User: The target is an Ascaridoidea protein containing DB, a domain of unknown function, and the sequence may cover just one domain.

Target: MWLILNAIGFVALLSRTSLAATANQKLRMCCRKSPEADRECRRHFCNFDILHQGSVFPFLAMCLNRGDTVSKMWDCVSSRADHTTCCAASGVMPHCMPYCNAVNAVPTDILKYGICIGQFNQIRDCFRAYLEWHPNFKSDI

Starting minibinder: EETLFEVLYRLPDPDPGNLDRPYQEFIERMEGLMEMYRRKGDYEMEDNARILRDIARAQLAARRAAA

Predicted structure:
Amino acid sequence: MWLILNAIGFVALLSRTSLAATANQKLRMCCRKSPEADRECRRHFCNFDILHQGSVFPFLAMCLNRGDTVSKMWDCVSSRADHTTCCAASGVMPHCMPYCNAVNAVPTDILKYGICIGQFNQIRDCFRAYLEWHPNFKSDI
Amino acid sequence: EETLFEVLYRLPDPDPGNLDRPYQEFIERMEGLMEMYRRKGDYEMEDNARILRDIARAQLAARRAAA
Repeated sequence: MWLILNAIGFVALLSRTSLAATANQKLRMCCRKSPEADRECRRHFCNFDILHQGSVFPFLAMCLNRGDTVSKMWDCVSSRADHTTCCAASGVMPHCMPYCNAVNAVPTDILKYGICIGQFNQIRDCFRAYLEWHPNFKSDI
Repeated sequence: EETLFEVLYRLPDPDPGNLDRPYQEFIERMEGLMEMYRRKGDYEMEDNARILRDIARAQLAARRAAA
């Protein structure tokens, strides 16, 4: 009697663990569902390991002038969620909080926000951490 | 010698009344960095400075067209 009840509980626990996508998989899935974003931009840059402080420059050069590409990729990368608590804990300066409070659209003024490139990795890590435990912007889990 | 990121950290807030001059100054700073990185053979950082210059040029042109 006791062994059968423990075996049933163990099987039920195992069946719950099998289908969680990683943050990178969720990001890629969101980008595939975003046809308004340029295909080459999505192919190259919808990866949290590729998006880092050093690669932001080729990303901007390729993608910034391609219609809604940056706006649509922003939806997927940031989940359009409020990350200000994580960013503050990571040392992101107040001036750069508009990138962390992603309920708002992505800021693009290079003169005003160019300083924030130096905090790219801290902000990216907050986006990645959020996406590990939440559905993406397109509701994939 | 001052790096691209040190220049970005020192940029003043734009003057709300005259945004053309801060853009022109930023463009000149990026051109200076491009020359410095080219002299050092750091062509990746030269390209990074060029990218920021070109973005600032496009944003300045858009501001002037809207005026």

Reply: All structures and effects here are computed, and none is confirmed by experiment.

User: Binder Asp15 sits in a loop and makes no lasting contact with the target. Say whether Asp15→Glu raises predicted binding.

Reply: It doesn't; predicted binding is about flat. Glu15 also stays clear of the target, so a longer side chain with the same charge probably matters little here. The starting design remains the parent.

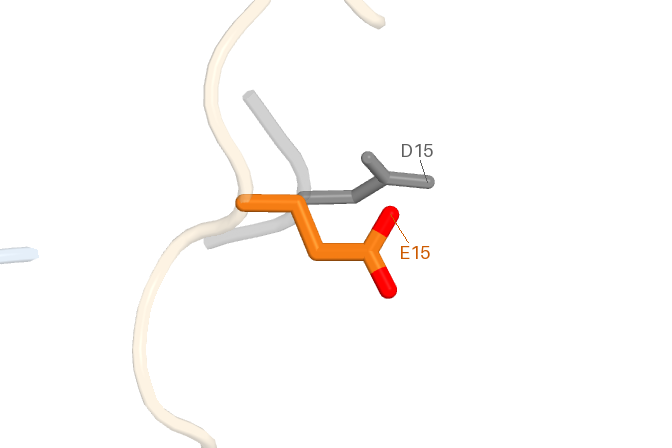
Asp15→Glu, with the old side chain gray and the new one orange; target residues, blue in these close-ups, are too distant to appear. In every panel, a dashed line is a polar contact in that particular model; the text counts only contacts that most of the models share.

User: Leu8 in binder helix 1 rests on target Gly114, while Tyr23 in helix 2 hydrogen-bonds to target Asp109 and touches Leu111. Indicate whether Leu8→Val/Tyr23→Phe raises, lowers or preserves predicted binding.

Reply: It lowers it sharply, and no reliable complex is predicted. Valine has less reach, and phenylalanine lacks the hydroxyl that bonds to Asp109. Either change could be responsible.

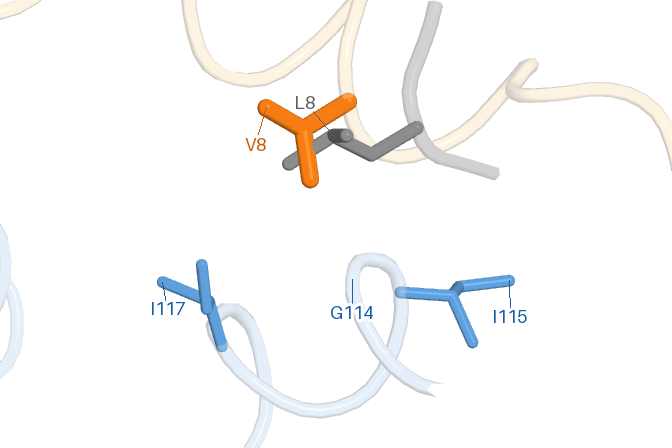
Leu8→Val beside target Gly114, Ile115 and Ile117.

User: Phe5 in helix 1 lies against target Gln53, Phe57 and Gly118. How does Phe5→Arg compare with the parent in expected affinity?

Reply: It falls far short, with no dependable placement on the target. A flexible, charged side chain probably substitutes poorly for a flat ring on this largely nonpolar patch.

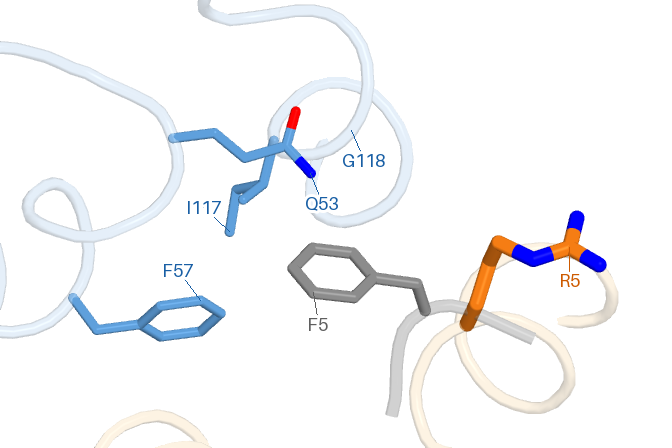
Phe5→Arg near target Gln53, Phe57, Ile117 and Gly118.

User: Ile51 in helix 3 contacts target Phe57 and Ala61. Is Ile51→Leu likely to hurt the interaction?

Reply: Yes, the prediction is much worse. Leu51 touches the same two residues, but binder Ile55 loses its contact with target Leu60. Leucine branches farther from the backbone than isoleucine, and that difference in shape may unsettle the neighboring packing.

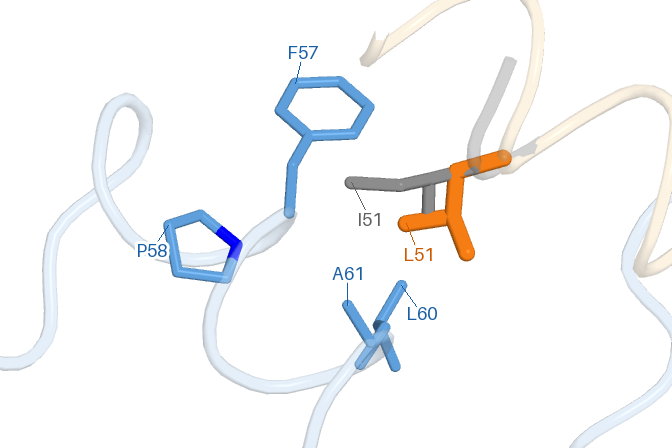
Ile51→Leu with target Phe57, Pro58, Leu60 and Ala61.

User: Binder Phe5 and Ile51 both touch target Phe57. Is Phe5→His/Ile51→Met tolerated without loss of predicted affinity?

Reply: No, predicted affinity drops steeply, and the binding arrangement becomes uncertain. Histidine is more polar than phenylalanine, and methionine lacks isoleucine's compact branch. Both could weaken the packing around Phe57, but their effects can't be separated.

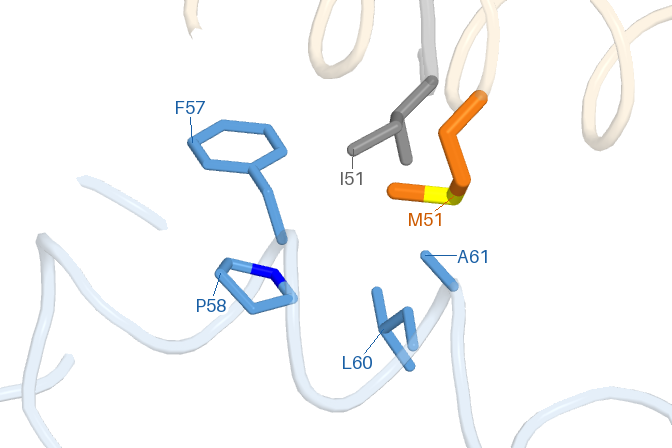
Ile51→Met with target Phe57, Pro58, Leu60 and Ala61.

User: Besides Phe5 on target Phe57, the binder has Pro12 in helix 1, with no stable contact, and Pro22 in helix 2, grazing target Leu111. Say whether Phe5→Trp/Pro12→Ala/Pro22→Ile raises predicted binding.

Reply: It doesn't; it lowers it greatly, leaving no trustworthy model of the complex. The larger ring may fit poorly, or losing the prolines may alter the backbone. No single replacement can be blamed.

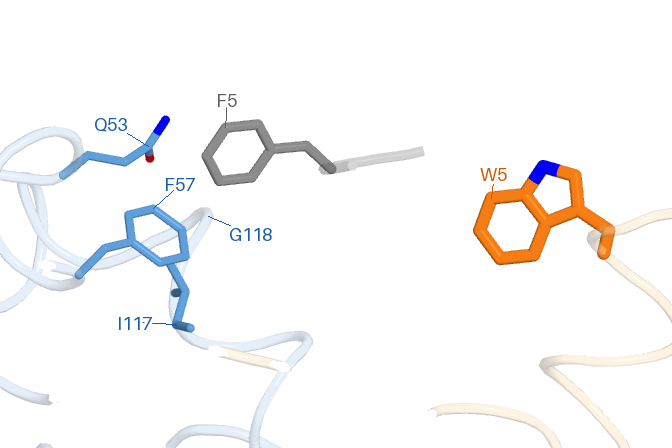
Phe5→Trp, overlaid on the parent's pose, near target Gln53, Phe57, Ile117 and Gly118.

User: Binder Pro14, in the loop, touches target Leu111, as does Tyr23, which also bonds to target Asp109. Indicate whether Pro14→Tyr/Tyr23→Arg raises, lowers or preserves predicted binding.

Reply: It raises it, and this variant becomes the parent. Arg23 forms a salt bridge with Asp109 and still lies against Leu111, while Tyr14 only brushes target Lys112. Binder Leu11 gains contact with target Gly114, and binder Tyr9 leaves target Ile115. Pairing opposite charges is a plausible source of the gain, though Tyr14 may contribute.

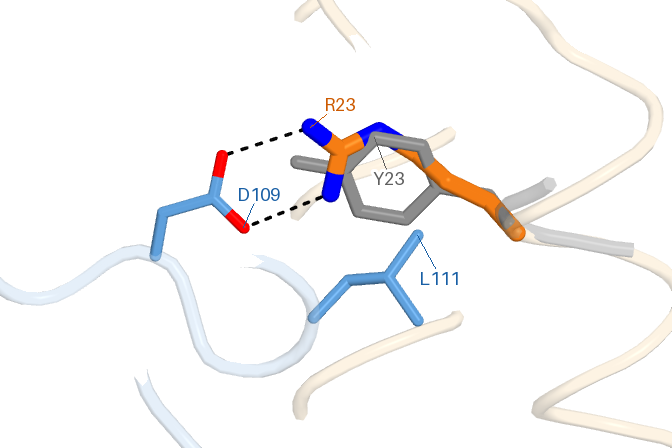
Tyr23→Arg beside target Asp109 and Leu111.

User: In this parent, Glu6 in helix 1 has no regular target contact. In helix 3, Asn48 touches target Phe57 and Arg63 forms a salt bridge with target Asp109. How does Glu6→Gln/Asn48→Tyr/Arg63→Ala compare in expected affinity?

Reply: It falls short of the parent. Gln6 makes no contact, Tyr48 still touches Phe57, and Ala63 gives up the salt bridge. Binder Tyr9 regains target Ile115, but binder Leu8 and Leu11 lose target Ile117 and Gly114, respectively. The missing charge pair or the bulkier residue at 48 could account for the decline.

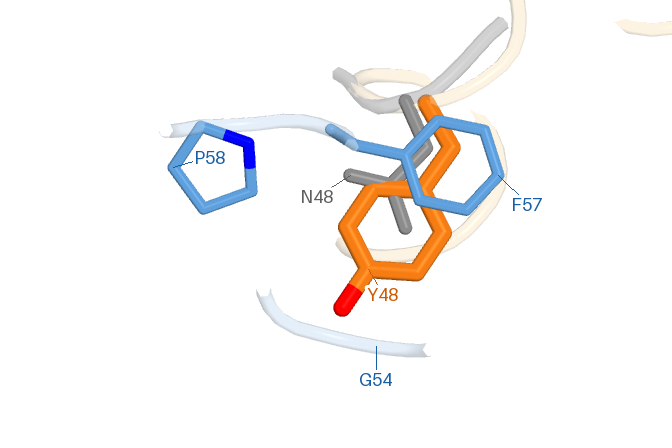
Asn48→Tyr near target Gly54, Phe57 and Pro58.

User: Binder Arg23 pairs with target Asp109 and leans on Leu111. Is Arg23→Met likely to hurt the interaction?

Reply: Yes, it is predicted to hurt badly, and no convincing complex emerges. Methionine is long and nonpolar but offers Asp109 neither a charge nor a hydrogen bond donor, which suggests that this position needs a polar partner for the aspartate.

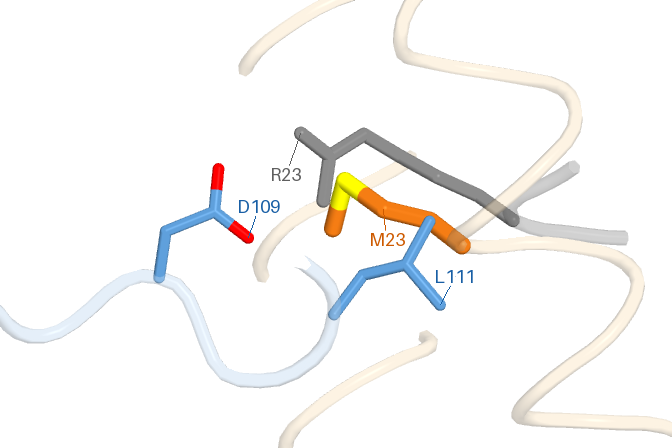
Arg23→Met, overlaid on the parent's pose, beside target Asp109 and Leu111.

User: Binder Pro12 now skims target Lys112, Asp20 in helix 2 has no persistent contact, and Arg23 pairs with target Asp109. Is Pro12→Ala/Asp20→Glu/Arg23→Tyr tolerated without loss of predicted affinity?

Reply: No, the predicted loss is large, and the binder has no reliable placement. Returning to tyrosine removes the charge that complements Asp109. That is a reasonable suspect, although the other replacements may matter too.

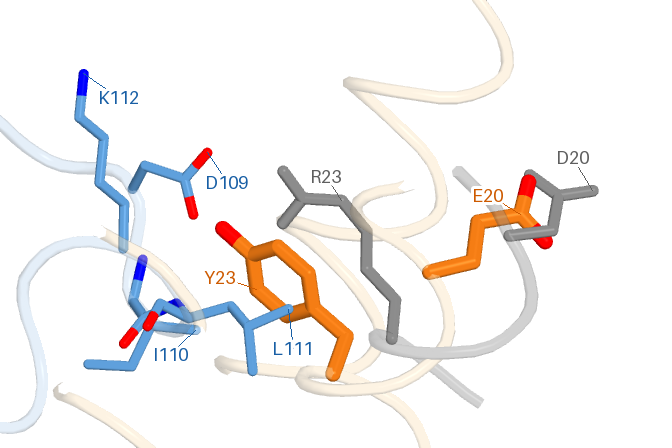
Arg23→Tyr and Asp20→Glu, overlaid on the parent's pose, near target Asp109, Ile110, Leu111 and Lys112.

User: With binder Pro12 just reaching target Lys112 and Asn48 against target Phe57, say whether Pro12→Ala/Asn48→His raises predicted binding.

Reply: It doesn't; it lowers it sharply. The complex is too uncertain to assign new contacts, and the parent's contacts don't explain why this pair fares so poorly.

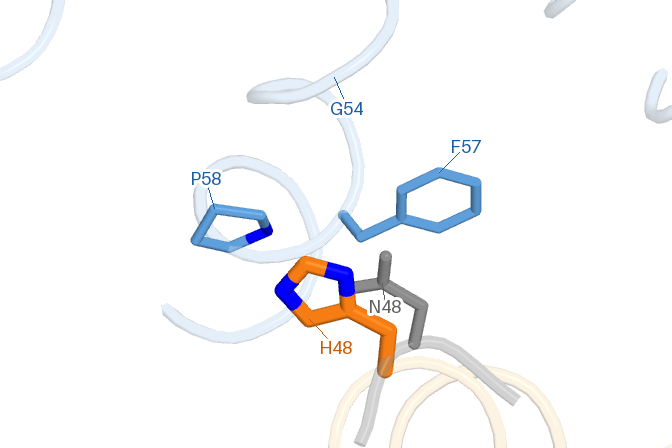
Asn48→His, overlaid on the parent's pose, near target Gly54, Phe57 and Pro58.

User: Binder Phe5 touches target Gln53 and Phe57 in this parent. Indicate whether Phe5→Thr raises, lowers or preserves predicted binding.

Reply: It lowers it greatly, with no credible bound arrangement. Threonine is small and partly polar, so it probably cannot cover the surface that the phenyl ring does.

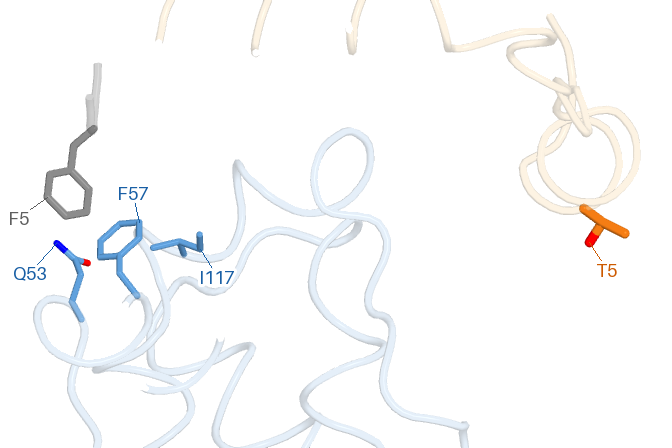
Phe5→Thr, overlaid on the parent's pose, near target Gln53, Phe57 and Ile117.

User: Binder Phe5 meets target Gln53 and Phe57, and Arg23 meets target Asp109 and Leu111. How does Phe5→Trp/Arg23→Tyr compare with the parent in expected affinity?

Reply: It falls far short. Trp5 keeps both contacts and adds target Ile117 and Gly118, while Tyr23 stays on Leu111 and trades the salt bridge for a hydrogen bond. Binder Tyr14 settles against target Lys112, and binder Leu8 loses Ile117. The lost charge, the larger ring or both may outweigh the added contacts.

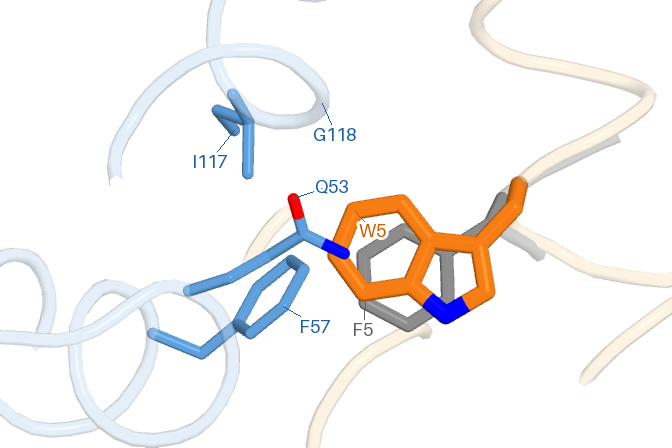
Phe5→Trp with target Gln53, Phe57, Ile117 and Gly118.

User: Gln59 in helix 3 hydrogen-bonds to the target backbone at Thr108 and Ile110. Is Gln59→Asn likely to hurt the interaction?

Reply: Yes, severely in the prediction, which yields no dependable complex. Asparagine carries the same amide on a side chain one carbon shorter, probably too short to make both backbone bonds.

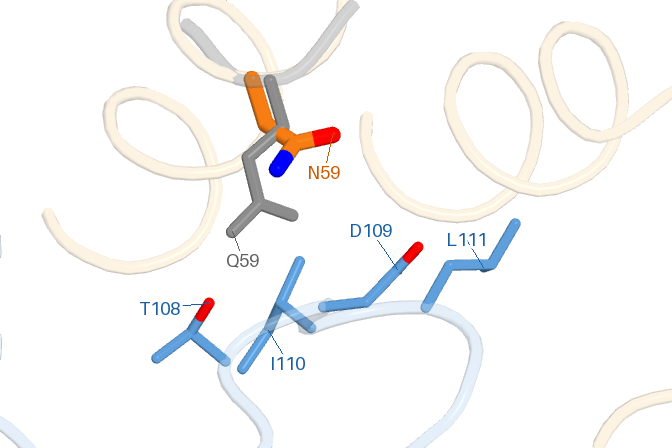
Gln59→Asn, overlaid on the parent's pose, near target Thr108, Asp109, Ile110 and Leu111.

User: Phe26 in helix 2 rests on target Ile110 and Leu111, and binder Asn48 on target Phe57. Is Phe26→Ile/Asn48→Trp tolerated without loss of predicted affinity?

Reply: No, expected affinity falls a long way, and the binding position is unresolved. Isoleucine may leave a gap where the ring covered two hydrophobic residues, and tryptophan may crowd Phe57. Neither is examined alone.

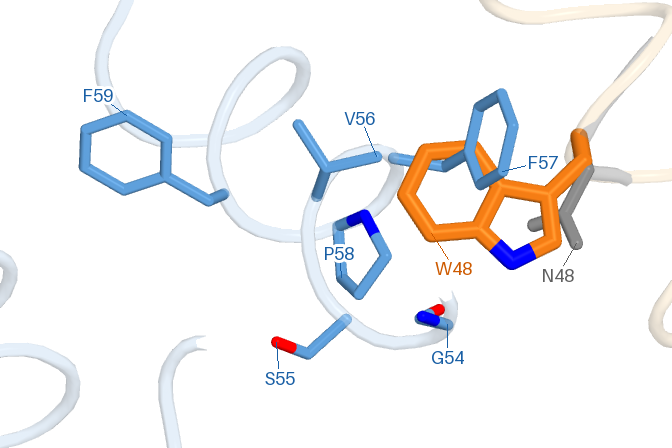
Asn48→Trp, overlaid on the parent's pose, near target Gly54, Ser55, Val56, Phe57, Pro58 and Phe59.

User: Ala56 in helix 3 makes only glancing contact with target Ile110. Say whether Ala56→Lys raises predicted binding.

Reply: It doesn't; it lowers it steeply, and no reliable complex is found. A long, charged side chain may lack room beside the hydrophobic Ile110, so even a lightly touching position can be restrictive.

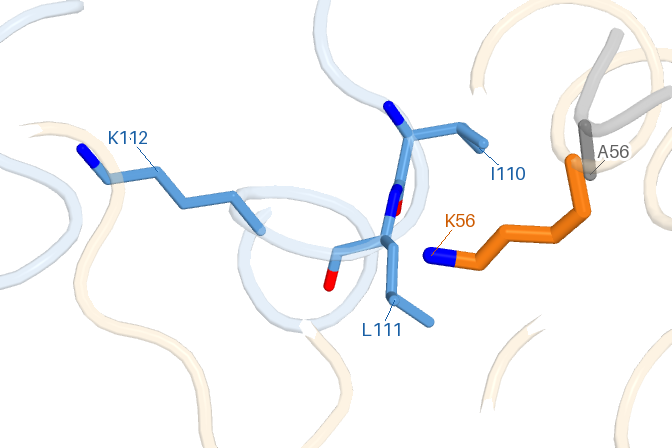
Ala56→Lys, overlaid on the parent's pose, near target Ile110, Leu111 and Lys112.

User: Leu11 in helix 1 touches target Gly114, Arg29 in helix 2 has no consistent contact, and binder Asn48 touches target Phe57. Indicate whether Leu11→Phe/Arg29→Ala/Asn48→His raises, lowers or preserves predicted binding.

Reply: It raises it, giving a new parent. Phe11 lies against target Leu111, His48 keeps Phe57, and Ala29 stays out of contact. Binder Phe5 gains target Ile117 and Gly118, while binder Leu8 moves from Ile117 to Ile115. Helix 1 may be better seated, but no replacement earns the credit alone. His48 also appears in an earlier, poorly scoring pair, so context seems to matter.

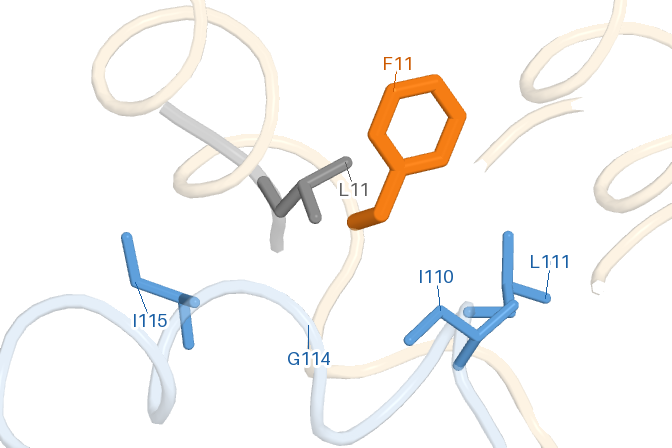
Leu11→Phe with target Ile110, Leu111, Gly114 and Ile115.

User: Binder Pro12 now rests against target His95. How does Pro12→Ala compare with this parent in expected affinity?

Reply: It outperforms the parent and takes its place. Ala12 keeps His95 and adds target Ile115, and binder Pro16 in the loop reaches target Leu111. Alanine suits a helix better than proline and may let this segment settle closer. The three earlier variants containing Ala12 fare poorly, but they have other replacements and different parents, so the benefit may depend on its surroundings.

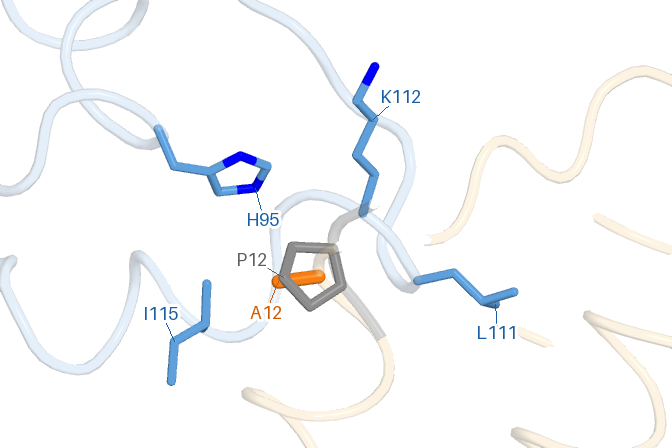
Pro12→Ala with target His95, Leu111, Lys112 and Ile115.

User: Binder Arg23 still pairs with target Asp109 and touches Leu111. Is Arg23→Gly likely to hurt the interaction?

Reply: Yes, the predicted loss is large, with no trustworthy bound structure. Glycine has no side chain for either contact and may also loosen helix 2.

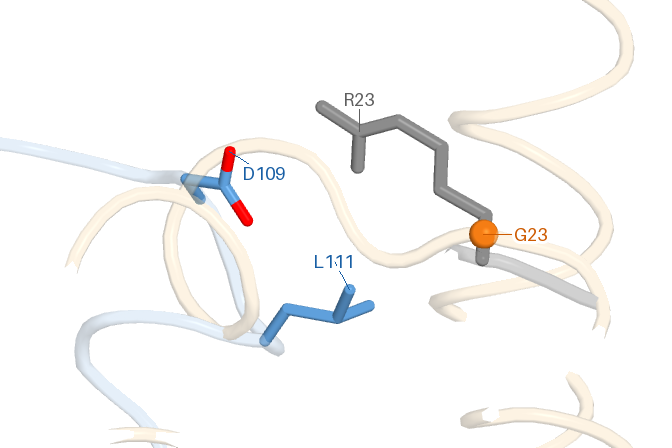
Arg23→Gly, overlaid on the parent's pose, beside target Asp109 and Leu111.

User: Which design is best overall?

Reply: The one carrying Leu11→Phe/Pro12→Ala/Pro14→Tyr/Tyr23→Arg/Arg29→Ala/Asn48→His. It is predicted to bind far better than the start, and its interface is modelled with confidence.

Final minibinder: EETLFEVLYRFADYDPGNLDRPRQEFIEAMEGLMEMYRRKGDYEMEDHARILRDIARAQLAARRAAA

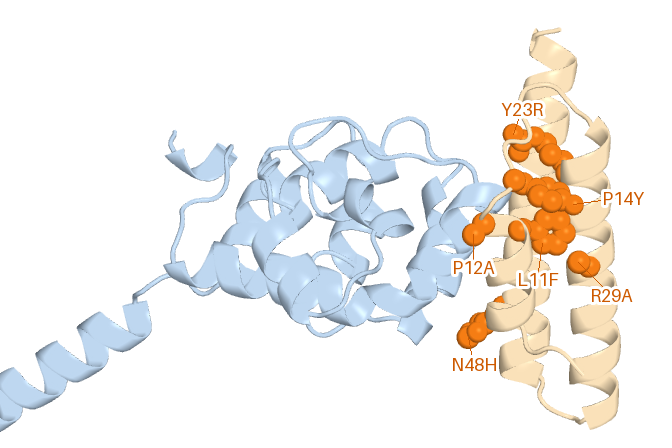
The final complex, with the target pale blue, the binder pale orange and the side chains that differ from the start as orange spheres.

User: What does this target want from a binder?

Reply: The predictions favor closely fitted hydrophobic side chains on two neighboring target patches. One comprises Phe57, Leu60, Ala61 and Leu64, covered by binder Leu4, His48, Ile51, Leu52 and Ile55. The other spans Ile110, Leu111 and Gly114 to Gly118, met by binder Phe5, Leu8, Tyr9, Phe11, Ala12, Pro16 and Phe26, with Leu52 and Ile55 also reaching Ile110. Phenylalanine is preferred at binder position 5, isoleucine at 51, and alanine at 56 and, in the final setting, at 12. Phe11 and His48 are supported only as part of a combination.

Two polar contacts complete the favored interface: binder Arg23 offers a positive charge to target Asp109, and binder Gln59 is long enough to bond to the target backbone at Thr108 and Ile110.

The predictions argue against removing that charge, shortening Gln59, putting a small or charged residue at 5, placing lysine at 56, or assuming that leucine can stand in for isoleucine at 51. Variants with tryptophan at 5, or tyrosine or tryptophan at 48, also fare worse, though always alongside other replacements.